Target, a glutaredoxin domain-containing protein from Gammaproteobacteria: MKKRQTRITLYSSRNCSHCRRAKAYLKEHHIPFTEQDVERNRRAQLDFMRAGGRGVPLIMVGEQQVHGFEPRQLQRALRQAGFDV

Starting nanobody: EVQLVESGGGLVQAGGSLRLFCAASGFTSDRFTSAWLRQAPGKRREWVADISYGGSAKYADSVKDRFTISRDNAKNTVSLQMNSLKPEDTAIYFCARPTGLEYIPPGDWDKEPAYWGQGTQVTVSS

Modelled complex:
């Protein structure tokens, strides 16, 4: 049975240096992801607030939440989801 | 002009309680995480607690179960209820918030752009 690849969503805002670093990390490791601007997208804002609204970036690795750009935590979450990072 | 103003500090005996308030004004957006930090004499400023705009709270292990952070979005205030105070809680307490929507980890508040109040002194005598 073929496992479906875990979806990665980056919740971000403009003028966010840690968001740029998180995006660069995902791109460098060739991780496919969707970026959602929490100031411009109402659904993204609701998802962000449901996760606590603690600040951007918020990186969802499936159901796992990575708050801020925390490289070791992000790496662990991605590895648990089957990504080679 | 953006301002954060702390109040409620004072002298209290060990085992006592205090409630600190942080009033925010002049901000164009109020959808930020707000934090309390403290600086004891001769020590680095340490993160104590933070609360998201939606009310999700986190605490340093040293104050967990004794302190409660809360916010009143209608009044644009954040408070810190401090119970069971110990002499080691003696410090200047600062409220802070990020300049934008960026998450600031507990250890990074002095490294990241943030607004700070002037601080309020809390002294816990034995």
């Amino acid at each position: 049975m073929k496992k479906r690849q875990t979806r990665i969503t980056l919740y971000s805002s403009r003028n966010c240096s840690h968001c740029r670093r998180a995006k660069a990390y995902l791109k460098e490791h060739h991780i496919p992801f969707t970026e959602q601007d929490v100031e411009r997208n109402r659904r993204a804002q609701l998802d962000f607030m449901r996760a606590g609204g603690r600040g951007v970036p918020l990186i969802m690795v499936g159901e796992q939440q990575v708050h801020g750009f925390e490289p070791r935590q992000l790496q662990r979450a991605l590895r648990q989801a089957g990504f080679d990072v | 002009e953006v301002q954060l103003v702390e109040s409620g500090g004072g002298l209290v005996q060990a085992g006592g309680s205090l409630r600190l308030f942080c009033a925010a004004s002049g901000f164009t957006s109020d959808r930020f995480t707000s934090a309390w930090l403290r600086q004891a004499p001769g020590k680095r400023r340490e993160w104590v607690a933070d609360i998201s705009y939606g009310g999700s709270a986190k605490y340093a292990d040293s104050v967990k179960d004794r302190f409660t952070i809360s916010r009143d979005n209608a009044k644009n205030t954040v408070s810190l209820q401090m119970n069971s105070l110990k002499p080691e809680d003696t410090a200047i307490y600062f409220c802070a918030r990020p300049t934008g929507l960026e998450y600031i980890p507990p250890g990074d508040w002095d490294k990241e752009p943030a607004y700070w109040g002037q601080g309020t002194q809390v002294t816990v005598s034995s």

The site includes target loop residues G52 to V56, helix residues S17, H18 and M49, and nearby C16, E39, H67 and G68. Nanobody CDR2 gathers around target R54, with a salt bridge from D50 and hydrogen bonds from S56. In CDR3, L101 and Y103 pair backbone to backbone with target V56.

Numbering is sequential along each chain, not by an antibody scheme, and residues belong to the nanobody unless marked as the target's. Every structure and effect here comes from computation, not measurement.

## Mutant 1: K58W, E102L

Predicted affinity for the K58W/E102L variant drops sharply from the start, which remains the working design. Originally, K58 lies against target R54, while E102 touches target C16 and hydrogen-bonds to target S17. Leucine cannot form side-chain hydrogen bonds, but the mutant has no reliable pose, and neither mutation can be singled out.

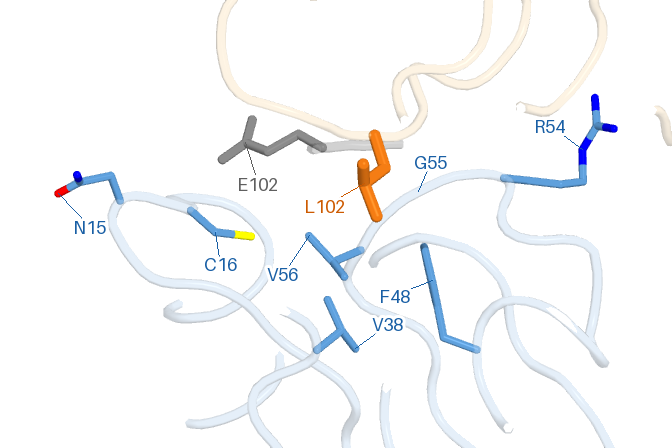
E102L overlaid on the earlier pose near target C16, R54 and V56, with the old side chain gray, the new one orange and target residues blue. Throughout, dashed lines are the polar contacts of just the one model drawn; the text counts only contacts that most of the models share.

## Mutant 2: E112T

E112T is likely an improvement. Threonine gives up glutamate's hydrogen bond to target H18 but still rests against it. E102 gains a hydrogen bond to that histidine, and P105 now touches target H18 and E70. The compact side chain may let CDR3 settle closer. E112T enters the working design.

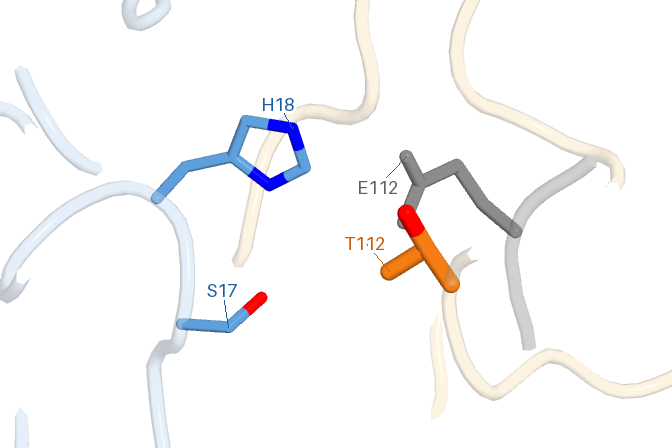
E112T beside target S17 and H18.

## Mutant 3: S56N, Y103S

Against the target, S56N/Y103S is predicted to perform far worse than the working design. N56 touches target R54 without serine's hydrogen bonds. S103 keeps the backbone pairing with target V56 but loses the ring's contacts with target R54 and G68. Both mutations loosen the hold on the arginine, so either could be responsible.

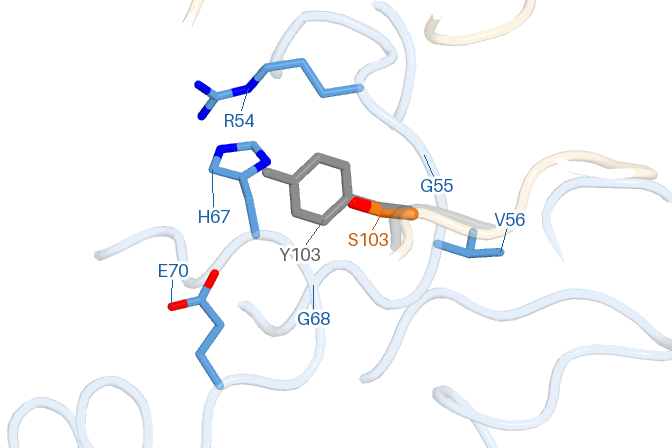
Y103S with target R54, G55, V56 and G68.

## Mutant 4: T112S

T112S makes predicted binding weaker. Serine has no lasting contact with target H18, and E102 loses hydrogen bonds to target S17 and H18. Threonine's extra methyl group probably supplies useful packing, so T112 stays.

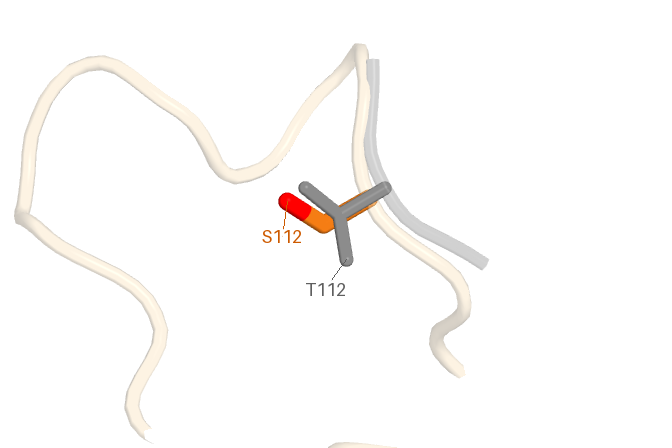
T112S, with the earlier nanobody overlaid on the new pose and no target residue close enough to draw.

## Mutant 5: Y53R

Variant Y53R is predicted to roughly preserve affinity. Tyrosine and arginine both only graze target M49 and G53, which may be why such different chemistry matters so little. The working design keeps Y53.

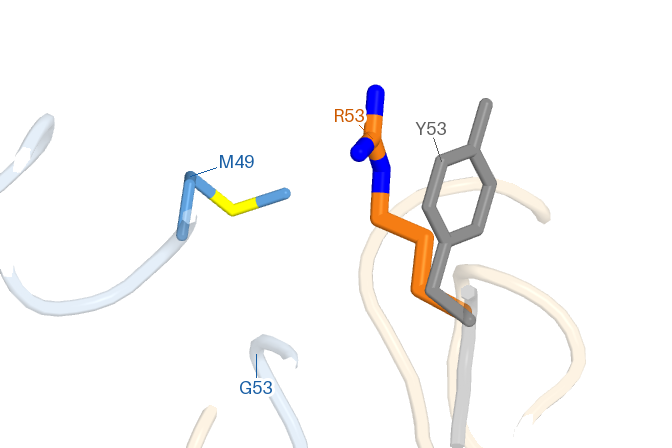
Y53R near target M49 and G53.

## Mutant 6: S56R, E102Y

Predicted affinity for S56R/E102Y falls steeply. The mutations replace hydrogen-bond partners of target R54 (S56) and of target S17 and H18 (E102). Charge repulsion at the first position and crowding at the second are plausible, but the pose is too uncertain to show either.

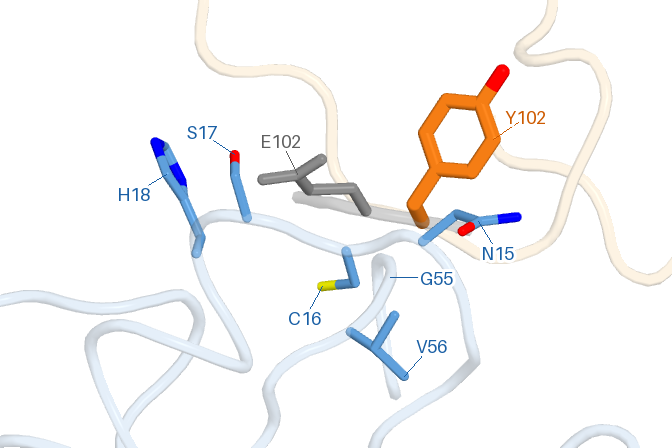
E102Y near target C16, S17 and H18.

## Mutant 7: Y103M

Y103M is likely a major setback. Methionine keeps the backbone pairing and touches target G55, H67 and G68, but leaves target R54. That arginine also loses its D50 salt bridge, S56 backbone hydrogen bond and K58 contact. The tyrosine ring may hold it in place for CDR2 as a flexible chain cannot.

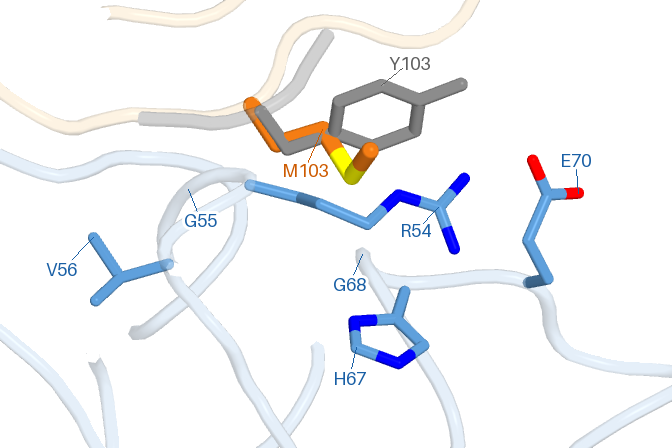
Y103M with target R54, G55, H67 and G68.

## Mutant 8: R31L, D108Y

R31L/D108Y performs worse than the working design in the prediction. Where R31 has no stable contact, L31 meets target V38, Q45 and M49. However, Y108 abandons aspartate's hydrogen bond to target H18 and salt bridge to target R21, and E102 and P105 also lose contacts with that histidine. The polar losses may outweigh the hydrophobic gain, though the mutations are not tested separately.

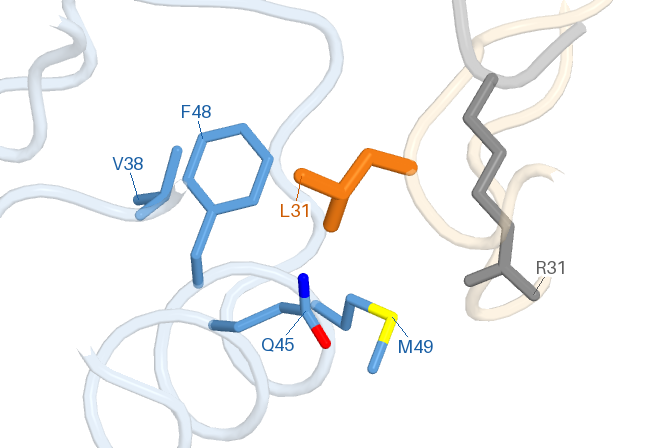
R31L with target V38, Q45, F48 and M49.

## Mutant 9: P106N

P106N is expected to make binding weaker. Proline only brushes target E70, and asparagine makes no persistent contact, yet E102 loses hydrogen bonds to target S17 and H18. Proline restricts the backbone, so its role may be to shape CDR3.

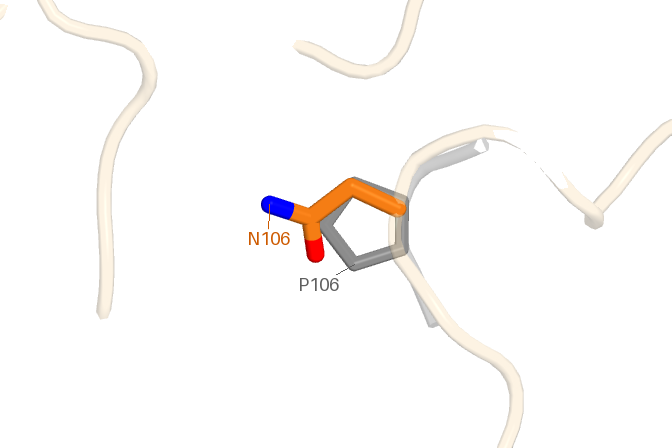
P106N, with the earlier nanobody overlaid on the new pose and no target residue within drawing range.

## Mutant 10: R31K, Y103G

Variant R31K/Y103G is computed to be strongly affinity-lowering, and its placement on the target is uncertain. R31K conserves charge at a position without steady contact, whereas Y103G strips away the ring lying against target R54, G55 and G68. That makes Y103G the likelier cause, though it is not isolated.

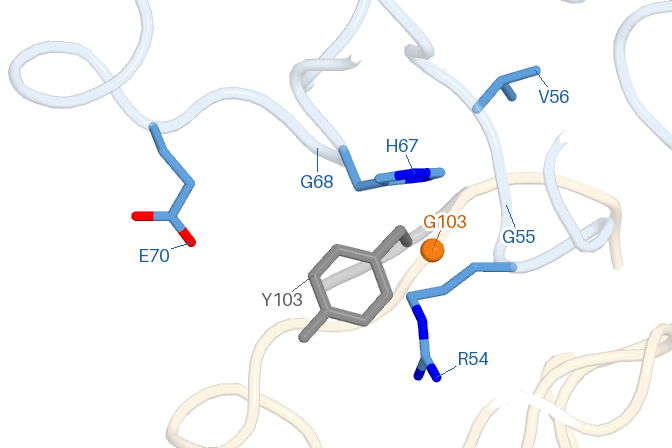
Y103G near target R54, G55 and G68.

## Mutant 11: K58Y, Y103Q

Predicted affinity for K58Y/Y103Q goes down. Y58 touches target R54 without lysine's like charge. Q103 keeps tyrosine's contacts, reaches target H67 and hydrogen-bonds to the backbone of target G68. These changes look favorable, but S56 loses its hydrogen bonds to target R54, which may cost more.

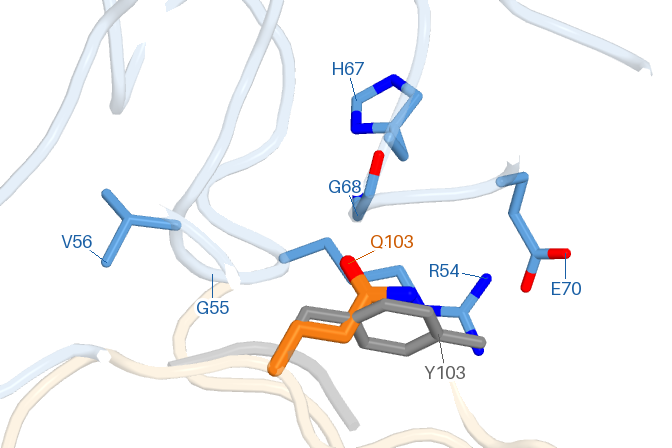
Y103Q with target R54, V56, H67 and G68.

## Mutant 12: S52N

S52N is likely an improvement. In the working design, serine simply rests against target R54, while the longer asparagine hydrogen-bonds to the backbone of target M49 and G53. T33 and D50 gain packing against target R54, and Y103 against target H67. The amide appears to anchor CDR2 to exposed backbone.

E102 loses the same hydrogen bonds as in mutants 4 and 9, so that loss alone need not sink a design. S52N is carried forward.

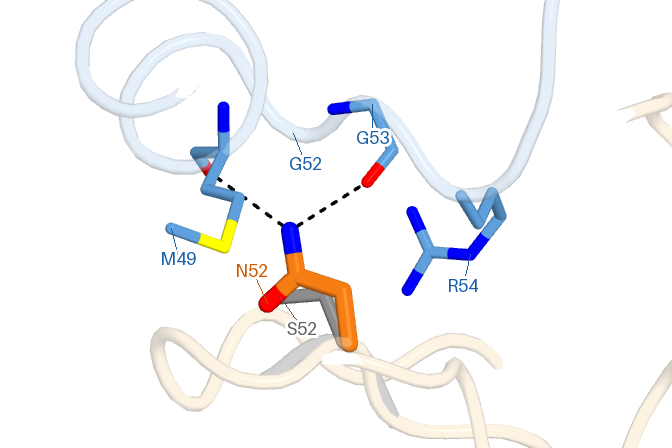
S52N near target M49, G52, G53 and R54, with the earlier nanobody overlaid on the new pose.

## Mutant 13: R31Y, Y103S

R31Y/Y103S is predicted to fare much worse than the working design, and no dependable pose emerges. Before mutation, R31 touches target M49 and sits near the like charge of target R42. Any relief from removing that charge may be swamped by losing the Y103 ring.

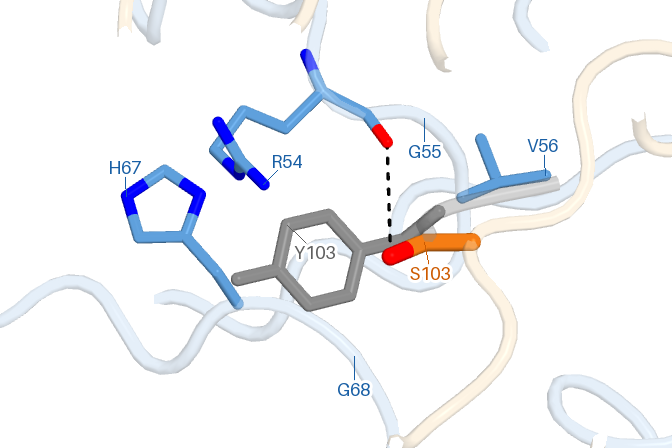
Y103S near target R54, G55, H67 and G68.

## Mutant 14: L101I, Y103S

L101I/Y103S makes modelled binding far weaker. L101 normally touches target E39 and pairs with the backbone of target V56. Isoleucine branches closer to the backbone and could disturb this, but with Y103 also replaced and the pose unresolved, its own effect is unknown.

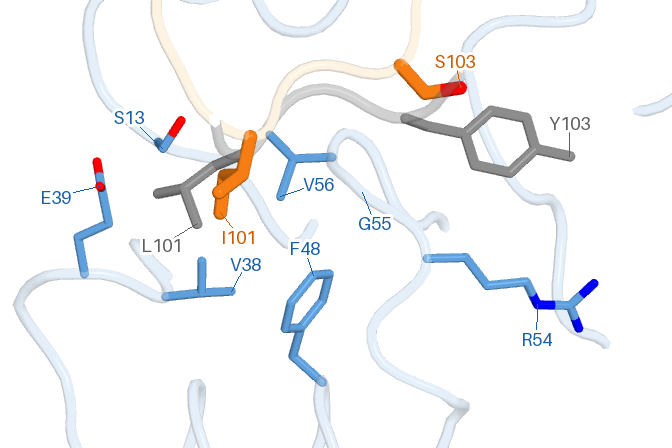
L101I and Y103S near target E39, F48, R54 and V56.

## Mutant 15: Y103T

Variant Y103T is predicted to be strongly affinity-lowering. There is no trustworthy pose to inspect, but threonine is probably too short to span target R54, G55, H67 and G68 as tyrosine does. A hydroxyl alone seems insufficient.

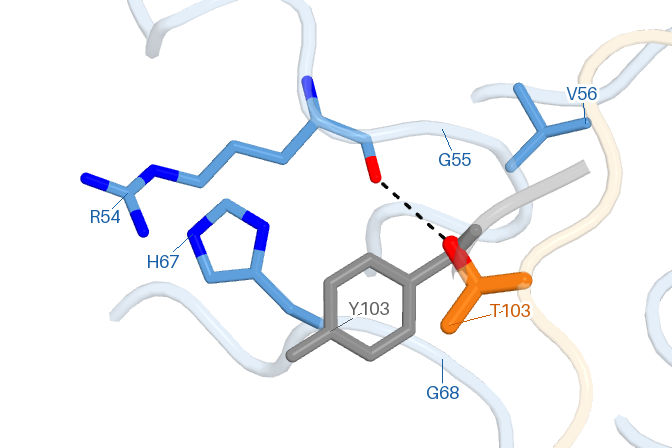
Y103T near target R54, G55, H67 and G68.

## Mutant 16: S34M, G100T

Predicted affinity for S34M/G100T goes up. Neither position has a stable target contact before or after, so contacts do not explain the gain. Methionine might improve packing within the nanobody, and threonine might stiffen CDR3 next to L101. Both join the working design, with the credit unassigned.

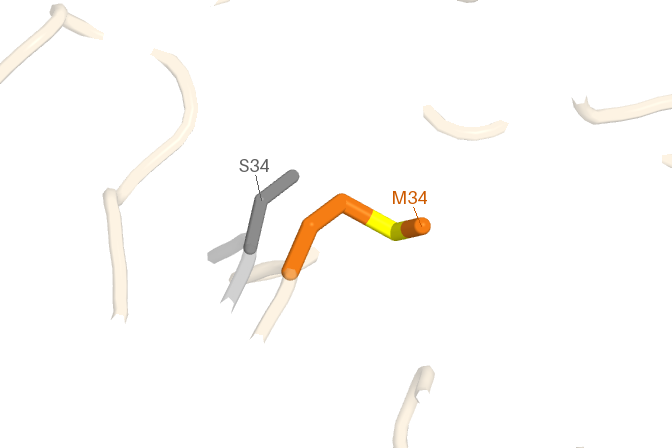
S34M, with no target residue near enough to draw.

## Mutant 17: Y103D

Y103D is likely a large setback. Aspartate keeps the backbone pairing and forms a salt bridge with target R54, but loses target H67. The arginine in turn loses its D50 salt bridge, N52 contact and S56 backbone hydrogen bond. The new charge appears to compete with CDR2 for a residue that the ring helps position. Y103 stays.

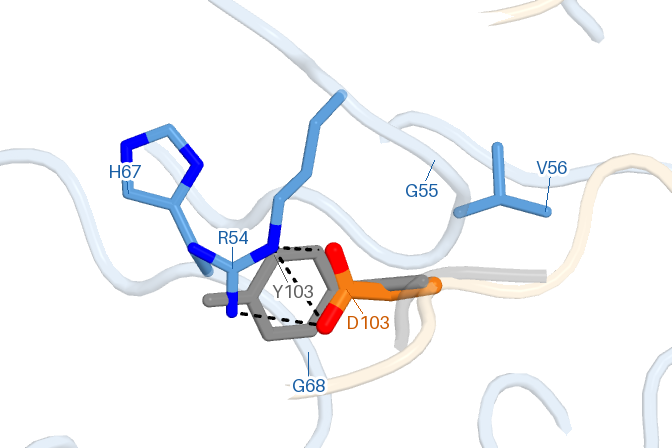
Y103D with target R54, G55, V56 and G68.

## Final design

The best design carries S34M, S52N, G100T and E112T. Its predicted binding is far better than that of the start, and its interface is modelled with confidence.

Final sequence: EVQLVESGGGLVQAGGSLRLFCAASGFTSDRFTMAWLRQAPGKRREWVADINYGGSAKYADSVKDRFTISRDNAKNTVSLQMNSLKPEDTAIYFCARPTTLEYIPPGDWDKTPAYWGQGTQVTVSS

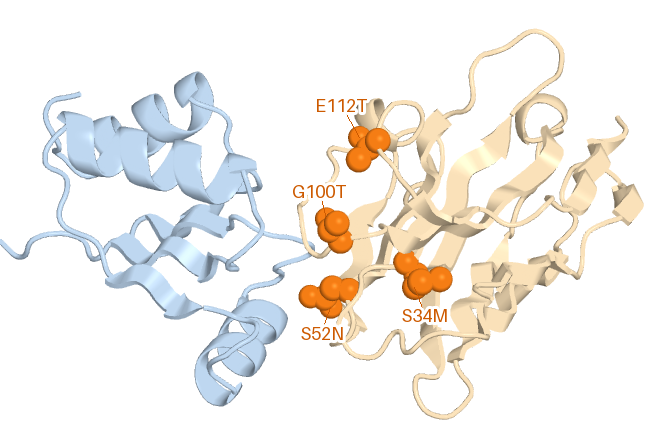
The final complex, with the target pale blue, the nanobody pale orange and side chains that differ from the start as orange spheres.

## What this target wants

The predictions favor a binder that surrounds target R54 and pairs with the neighboring backbone. Acidic D50 supplies the salt bridge, small polar T33 and S56 add hydrogen bonds, and the N52 amide reaches the backbone of target M49 and G53. L101 and Y103 pair with target V56. Tyrosine is preferred at 103, where its ring covers target R54, G55, H67 and G68. Every mutant replacing it fares worse, although no other aromatic is tested.

Near target H18, the predictions favor threonine at 112 over glutamate or serine, and in the same CDR3 loop, proline at 106 over asparagine. E102 and D108 look worth keeping, though they are changed only in double mutants. M34 and T100 help as a pair without steady target contact, and position 53 tolerates arginine. The main things to avoid are small, flexible or acidic replacements for Y103, and new contacts that come at the expense of the network around target R54.